A glutamate sits one residue from the end of our target, a phosphoesterase from Bacteroidales. It belongs to a strand along which an 88-residue minibinder is modelled to lie. Every structure and binding effect here is computed, and none has been measured.

The target: MIKIGILSDTHCTFDDPLKRFFAEVDELWHAGDIGSYECAREIAAFKPLLAVHGNCDDHLVRLEYKKFNSFDCEGIRVLITHIGYDPQAKLNLTQINPTIFVCGHTHILKVHNYNGILCINPGAAGIGRQIVRTAIRLTIDGEKIDNLEVLEI

The starting binder: QSSFLSEAASVALNRLFDLGRNFKSLLKSGEFLYSFNLKENTETLRWVFDKDKDKDKDKDKDKDKSFEFGGWRITVDKDGITLERRLN

This is the structural model for those sequences.
Amino acid sequence: MIKIGILSDTHCTFDDPLKRFFAEVDELWHAGDIGSYECAREIAAFKPLLAVHGNCDDHLVRLEYKKFNSFDCEGIRVLITHIGYDPQAKLNLTQINPTIFVCGHTHILKVHNYNGILCINPGAAGIGRQIVRTAIRLTIDGEKIDNLEVLEI
Amino acid sequence: QSSFLSEAASVALNRLFDLGRNFKSLLKSGEFLYSFNLKENTETLRWVFDKDKDKDKDKDKDKDKSFEFGGWRITVDKDGITLERRLN
């Protein structure tokens, strides 16, 4: 059993509500627009971090975190990228065929099934022009999801 | 297989998100948790009150109060309000 925190679009904000929500997770998945390399280091020092860069990230973030991150978690294939809704050509998503797909960018919380893929946009965790800040916790046990939780600040 | 989240569960979860946003716009404070337990097929909405720092109060034995309303099981405890229901 593994507990996952999922966030995106922090834009240099990683404050106490997020730290409380993620206090018991084993690792974090970040879908980009971290804000700065300093913020990325703060998040990675808090919990193990699997991330991608977003369109607003600086060059140091882009050097360390790629546009796509594909990995296995408890036998589940995961793909993270920042801009996931774009109808322009998706590079090799069919070949990867993830079980979980995580994206951000829109700042709009959305969780849905698409052709058997669990698609997650955790919304924006950082302070911005959107009305609400959101983040996700997910529990994976074996090859199944036991629980999915959304924090709204 | 596409077993992680059925289409019906996905619809229910997003409706729960919408309900939670409505609560937040009305109440303006606290933290809101929206949960979907896939084993139990249960959705939960929890409003956590703005904190004081009083968790040293031993109110866990003065039990939560629960009642049913509108198809929801509603629980009120010292830290917040929880609405829970089984989907189907």

That glutamate is the target's Glu152. The binder's first strand pairs with the target backbone there and at Val150 and Leu148, while its first helix lies across Val111 and its opening loop reaches Leu118 and Ile145. Each trial mutates the best design so far and is judged against it.

Q: The binder's Leu33 rests on the target's Phe21, Ser35 touches Glu149, and Lys39 forms a salt bridge with Asp146. Is combining L33Q, S35E and K39A likely to harm binding?

A: Yes, likely very harmful, and no reliable pose emerges. The set removes a hydrophobic side chain, puts an acid beside an acid and deletes a salt bridge partner. Any of these could be responsible, and we keep the starting design.

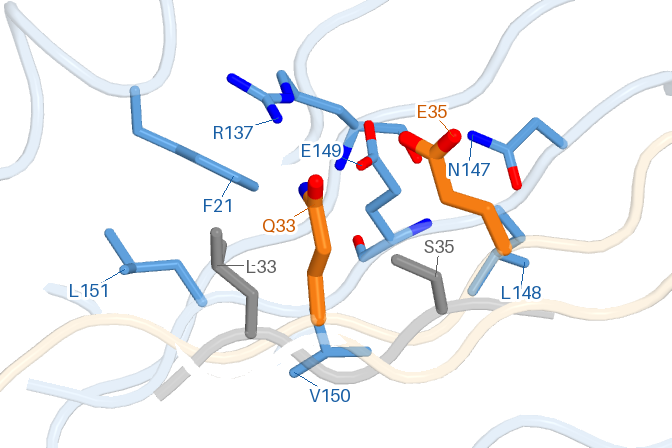
L33Q and S35E, laid onto the starting pose near the target's Phe21 and Glu149, with old side chains gray, new ones orange and target residues blue. Each close-up shows one of several predicted models, with close polar atoms joined by dashes; the text follows the consensus of the predictions, so the two can differ.

Q: The binder's Phe36 shares a backbone hydrogen bond with the target's Leu148. Does the F36I variant hold on more tightly?

A: Seemingly yes, with a large predicted gain, so F36I is carried forward. The backbone bond remains. Elsewhere, the binder's Leu5 reaches Ile145 and Lys24 gains a salt bridge to Glu152, though Asn14 and Phe17 lose Val111. Isoleucine's branched side chain favors strands and may steady the pairing.

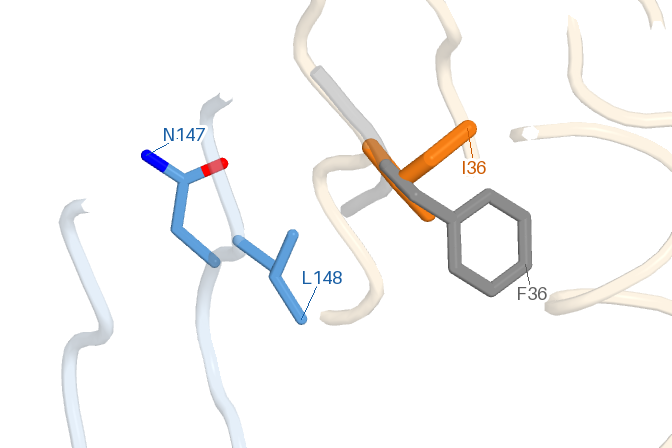
F36I beside the target's Asn147 and Leu148.

Q: The binder's Phe32 bonds backbone to backbone with the target's Glu152. Claim: the F32S variant is a better binder. Agree or disagree?

A: Agree, it is predicted to bind better, and F32S stays. Serine keeps the backbone bond. The binder's Asn14 and Phe17 regain Val111, and Arg21 meets Glu152, while Lys24 loses its bonds to Glu152 and Ile153. The ring made no evident contact with the target, and removing it perhaps lets the helix settle differently.

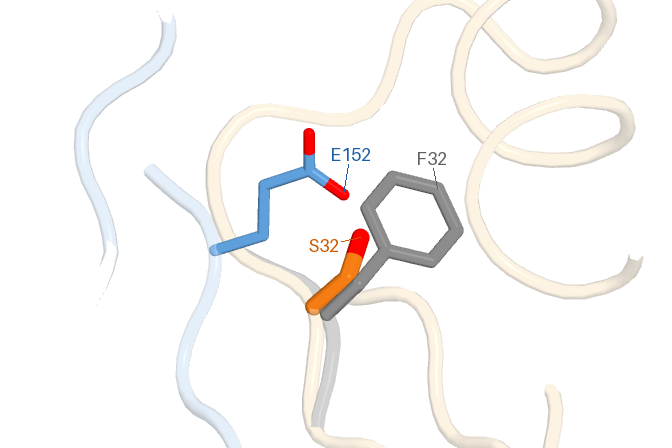
F32S beside the target's Glu152.

Q: The binder's Leu38, just past the strand, nestles against the target's Ile145 and makes a backbone bond to Asp146. Is L38M likely to be harmful?

A: Yes, likely harmful, so leucine stays. Methionine keeps the backbone bond but leans on Asp146 instead of Ile145, and the binder's Phe17 shifts from Val111 to Thr134. Giving up a hydrophobic partner for a charged one is probably a poor trade.

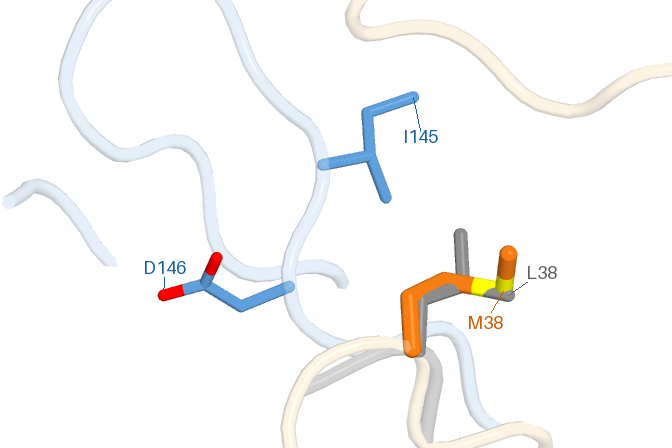
L38M with the target's Ile145 and Asp146.

Q: Return to the binder's Leu33, lying against the target's Phe21. Does the L33K variant hold on more tightly?

A: Seemingly not; its predicted grip loosens, and we drop it. Lysine still touches Phe21 and also reaches Leu151, but its positive charge comes close to the target's Arg137. Repulsion probably outweighs the extra contact.

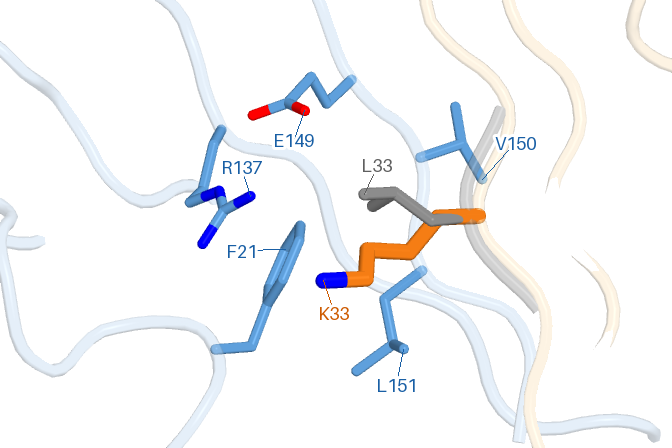
L33K among the target's Phe21, Arg137 and Leu151.

Q: The binder's Tyr34 pairs with the backbone of the target's Val150, lies over Val150 and Glu152, and hydrogen-bonds to Glu152. Claim: the Y34F variant binds better. Agree or disagree?

A: Disagree; it is predicted to bind far worse, and tyrosine stays. Phenylalanine keeps the backbone pairing and the packing, but has no hydroxyl to offer Glu152. That lost bond is the likeliest cause, although distant contacts also shift, with the binder's Phe4 leaving Ile76 and Glu143.

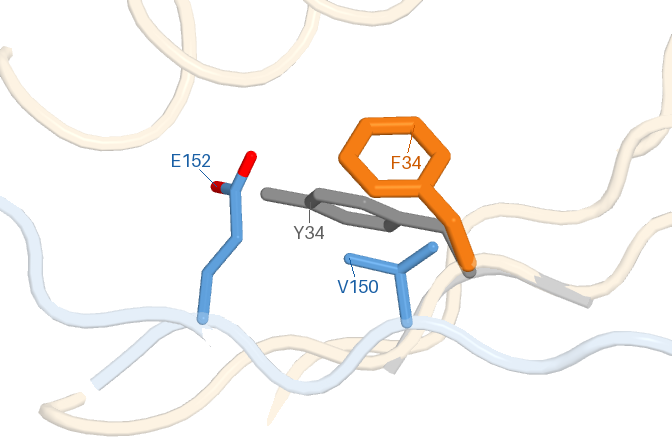
Y34F over the target's Val150 and Glu152.

Q: The binder's Glu7, early in the helix, only grazes the target's Asn113. Is E7M likely to be harmful?

A: Yes, likely harmful, and it is set aside. Methionine makes fuller contact with Asn113, while the binder's Phe17 loses Val111. These contacts do not clearly explain the result, though a greasy side chain may gain little from a polar partner.

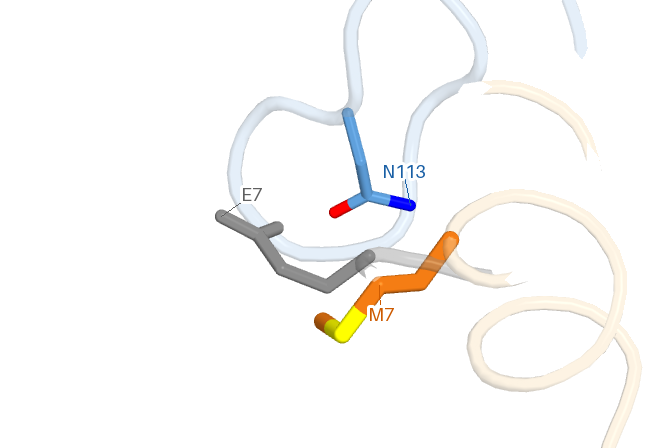
E7M next to the target's Asn113.

Q: The binder's Leu5 touches the target's Leu118, Ser10 skims Val111, His112 and Asn113, and Ser35 meets Glu149. Does a variant with L5F, S10I and S35R hold on more tightly?

A: Seemingly yes, the predicted grip improves, and all three are carried forward. Phe5 spreads across Val111, Leu118, Ile145 and Leu148, with a backbone hydrogen bond to Asn113. Ile10 settles on Val111 and His112, and Arg35 lies against Glu149 without a salt bridge. Elsewhere, the binder's Glu7 bonds to Asn113 and Arg21 forms a salt bridge with Glu152. Better coverage of the hydrophobic patch is a plausible reason, but no single mutation can take the credit.

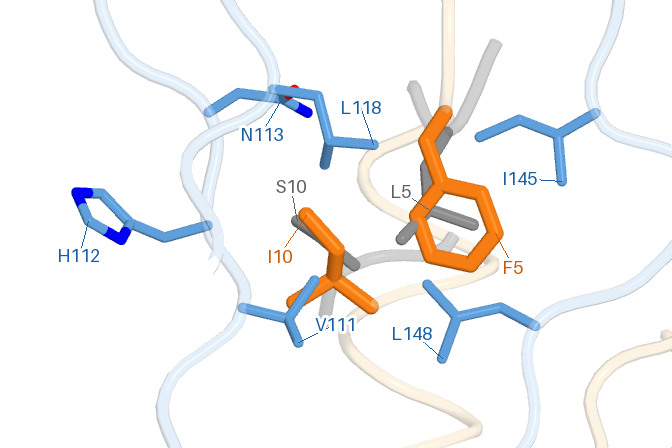
L5F and S10I with the target's Val111, His112, Leu118, Ile145 and Leu148.

Q: The binder's Phe4 sits among the target's Ile76, Thr99, Ile100, Leu118, Lys144 and Ile145. Glu31 forms a salt bridge with Arg20, and Leu38 rests on Ile145. Claim: the F4H, E31D, L38A variant binds better. Agree or disagree?

A: Disagree; the prediction is far worse, and none is kept. His4 bonds to the backbone of Glu143 but loses Ile76, Ile100, Leu118 and Lys144. The shorter Asp31 no longer bridges to Arg20, and Ala38 loses Ile145. Each loss could matter, and this trial cannot separate them.

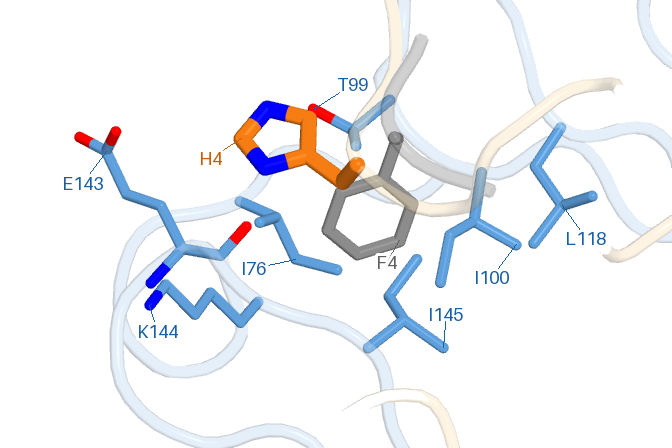
F4H among the target's Ile76, Ile100, Leu118, Glu143 and Ile145.

Q: Now take the binder's Leu38 alone, with its side chain on the target's Ile145 and its backbone bonded to Asp146. Is L38S likely to be harmful?

A: Yes, likely harmful, so leucine remains. Serine keeps the Asp146 bond and adds one to the backbone of Ile145, but gives up the hydrophobic contact, and the binder's Lys39 loses its backbone bond to Asp146. Methionine, alanine and serine all lose the packing against Ile145, which suggests that leucine's shape matters here.

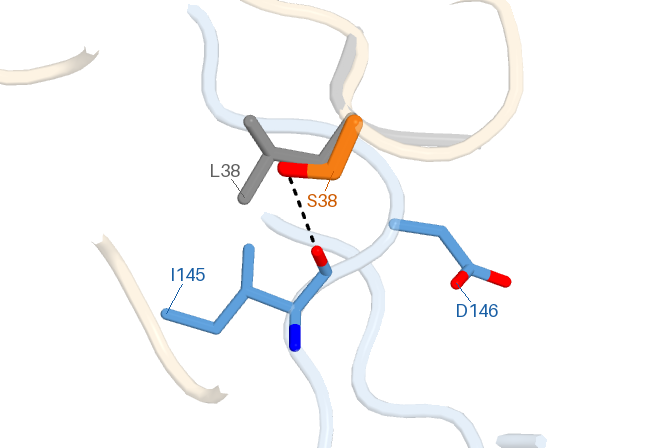
L38S with the target's Ile145 and Asp146.

Q: The binder's Phe4 occupies the patch around the target's Ile76, Ile100 and Leu118, Arg35 lies against Glu149, and Lys39 touches Asp146 and bonds to its backbone. Does a variant with F4M, R35I and K39V hold on more tightly?

A: Seemingly not; its predicted grip loosens sharply, and we discard it. Met4 keeps most of the ring's neighbors and adds Glu143, but misses Leu118. Ile35 and Val39 hardly reach the target, and the binder's Leu38 slips off Ile145. Replacing long, positive side chains beside acidic residues may be costly, but the blame cannot be assigned.

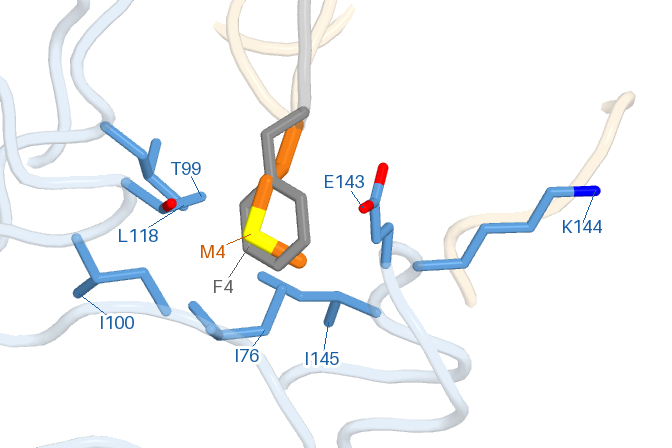
F4M among the target's Ile76, Ile100, Leu118 and Ile145.

Q: The binder's Arg21 reaches from the helix to touch the target's Glu152 and form a salt bridge. Claim: the R21M variant binds better. Agree or disagree?

A: Disagree; it is expected to bind worse, and arginine stays. Methionine is long but uncharged, and only brushes Glu152. The missing salt bridge probably accounts for the decline.

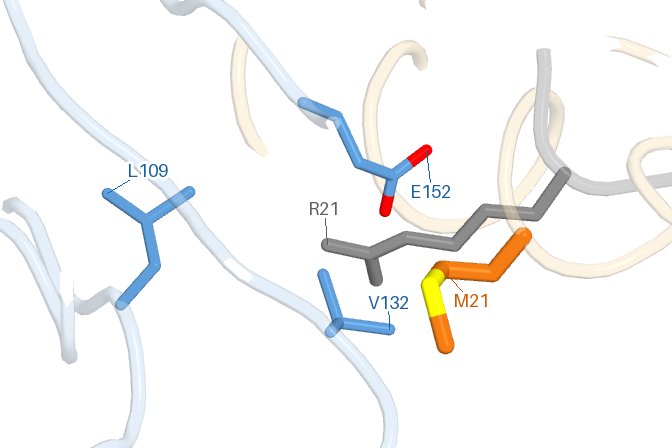
R21M near the target's Leu109, Val132 and Glu152.

Q: The binder's Gly30, at the start of the strand, scarcely meets the target's Glu152 and Ile153. Is G30N likely to be harmful?

A: No, likely neutral, and with no predicted gain we keep glycine. Asparagine stays just as distant, so this position seems to lie at the fringe of the interface.

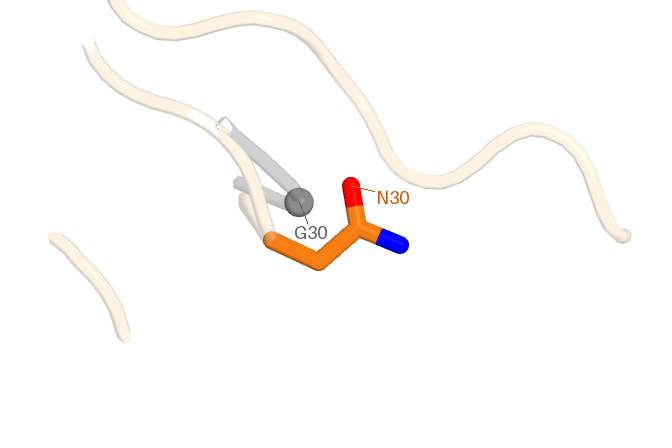
G30N, with no target residue near enough to be drawn.

Q: Consider again the binder's Tyr34, which covers the target's Val150 and hydrogen-bonds to Glu152. Does the Y34K variant hold on more tightly?

A: Seemingly not; the prediction is far worse, with no dependable pose, and the mutation is dropped. Lysine could in principle pair with a glutamate, but it lacks a flat ring to cover Val150. Taken with Y34F, this suggests that the position needs both ring and hydroxyl.

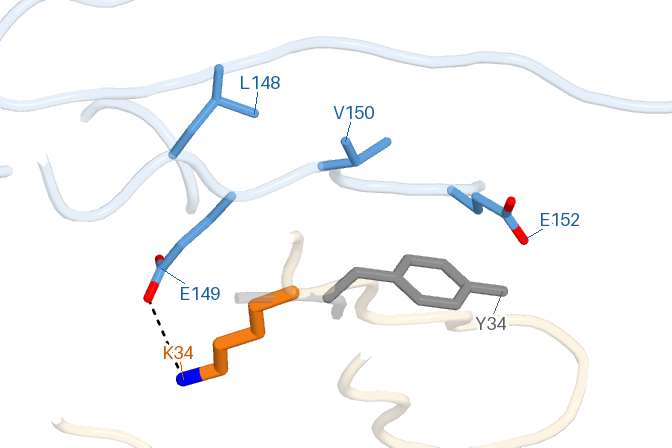
Y34K near the target's Leu148, Val150 and Glu152.

Q: The binder's Arg21 still forms its salt bridge with the target's Glu152. Claim: the R21F variant binds better. Agree or disagree?

A: Disagree; it is predicted to bind far worse, and arginine is retained. There is no trustworthy pose from which to read contacts. Like methionine, phenylalanine cannot complement the acid's charge, and its rigid bulk may be harder still to accommodate.

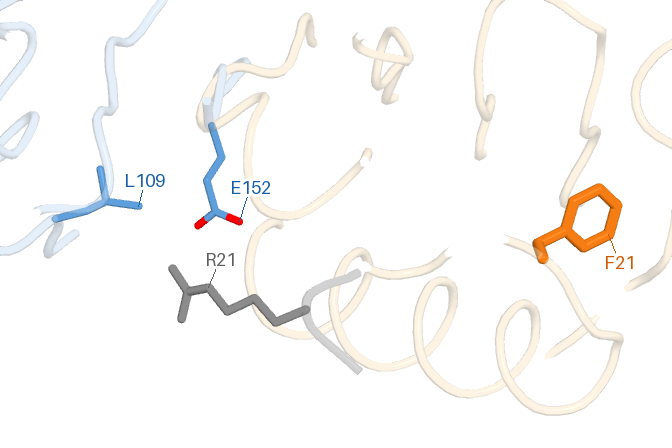
R21F, laid onto the earlier design's pose near the target's Leu109 and Glu152.

The best design overall comes from the eighth trial and carries L5F, S10I, F32S, S35R and F36I. It is predicted to bind far better than the start, with a confidently modelled interface.

Its sequence: QSSFFSEAAIVALNRLFDLGRNFKSLLKSGESLYRINLKENTETLRWVFDKDKDKDKDKDKDKDKSFEFGGWRITVDKDGITLERRLN

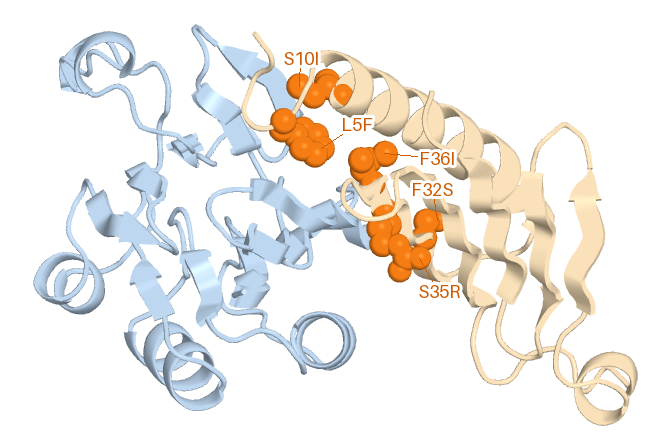
The final complex, with the target pale blue, the binder pale orange and the side chains that differ from the start as orange spheres.

So what does this target want? The predictions favor a binder strand whose backbone pairs with the target's Glu152, Val150 and Leu148, continuing into a loop bonded to Asp146. Along it, they prefer serine to phenylalanine at binder position 32, isoleucine to phenylalanine at 36, and leucine at both 33, against the target's Phe21, and 38, against Ile145. The target's Glu152 is best served by two binder partners, a tyrosine at 34 and an arginine at 21.

Across the hydrophobic patch formed by the target's Ile76, Ile100, Val111, Leu118 and Ile145, the favored design places Phe4, Phe5 and Ile10. It also sets the binder's Glu31 by Arg20, Arg35 by Glu149 and Lys39 by Asp146. All six positions were tested only in combinations, so those preferences are less certain.

The predictions argue against a positive charge at binder position 33, near the target's Arg137, and against methionine in place of the polar Glu7. They also disfavor giving up the binder's Leu38 contact with Ile145, or taking away either side-chain partner of the target's Glu152.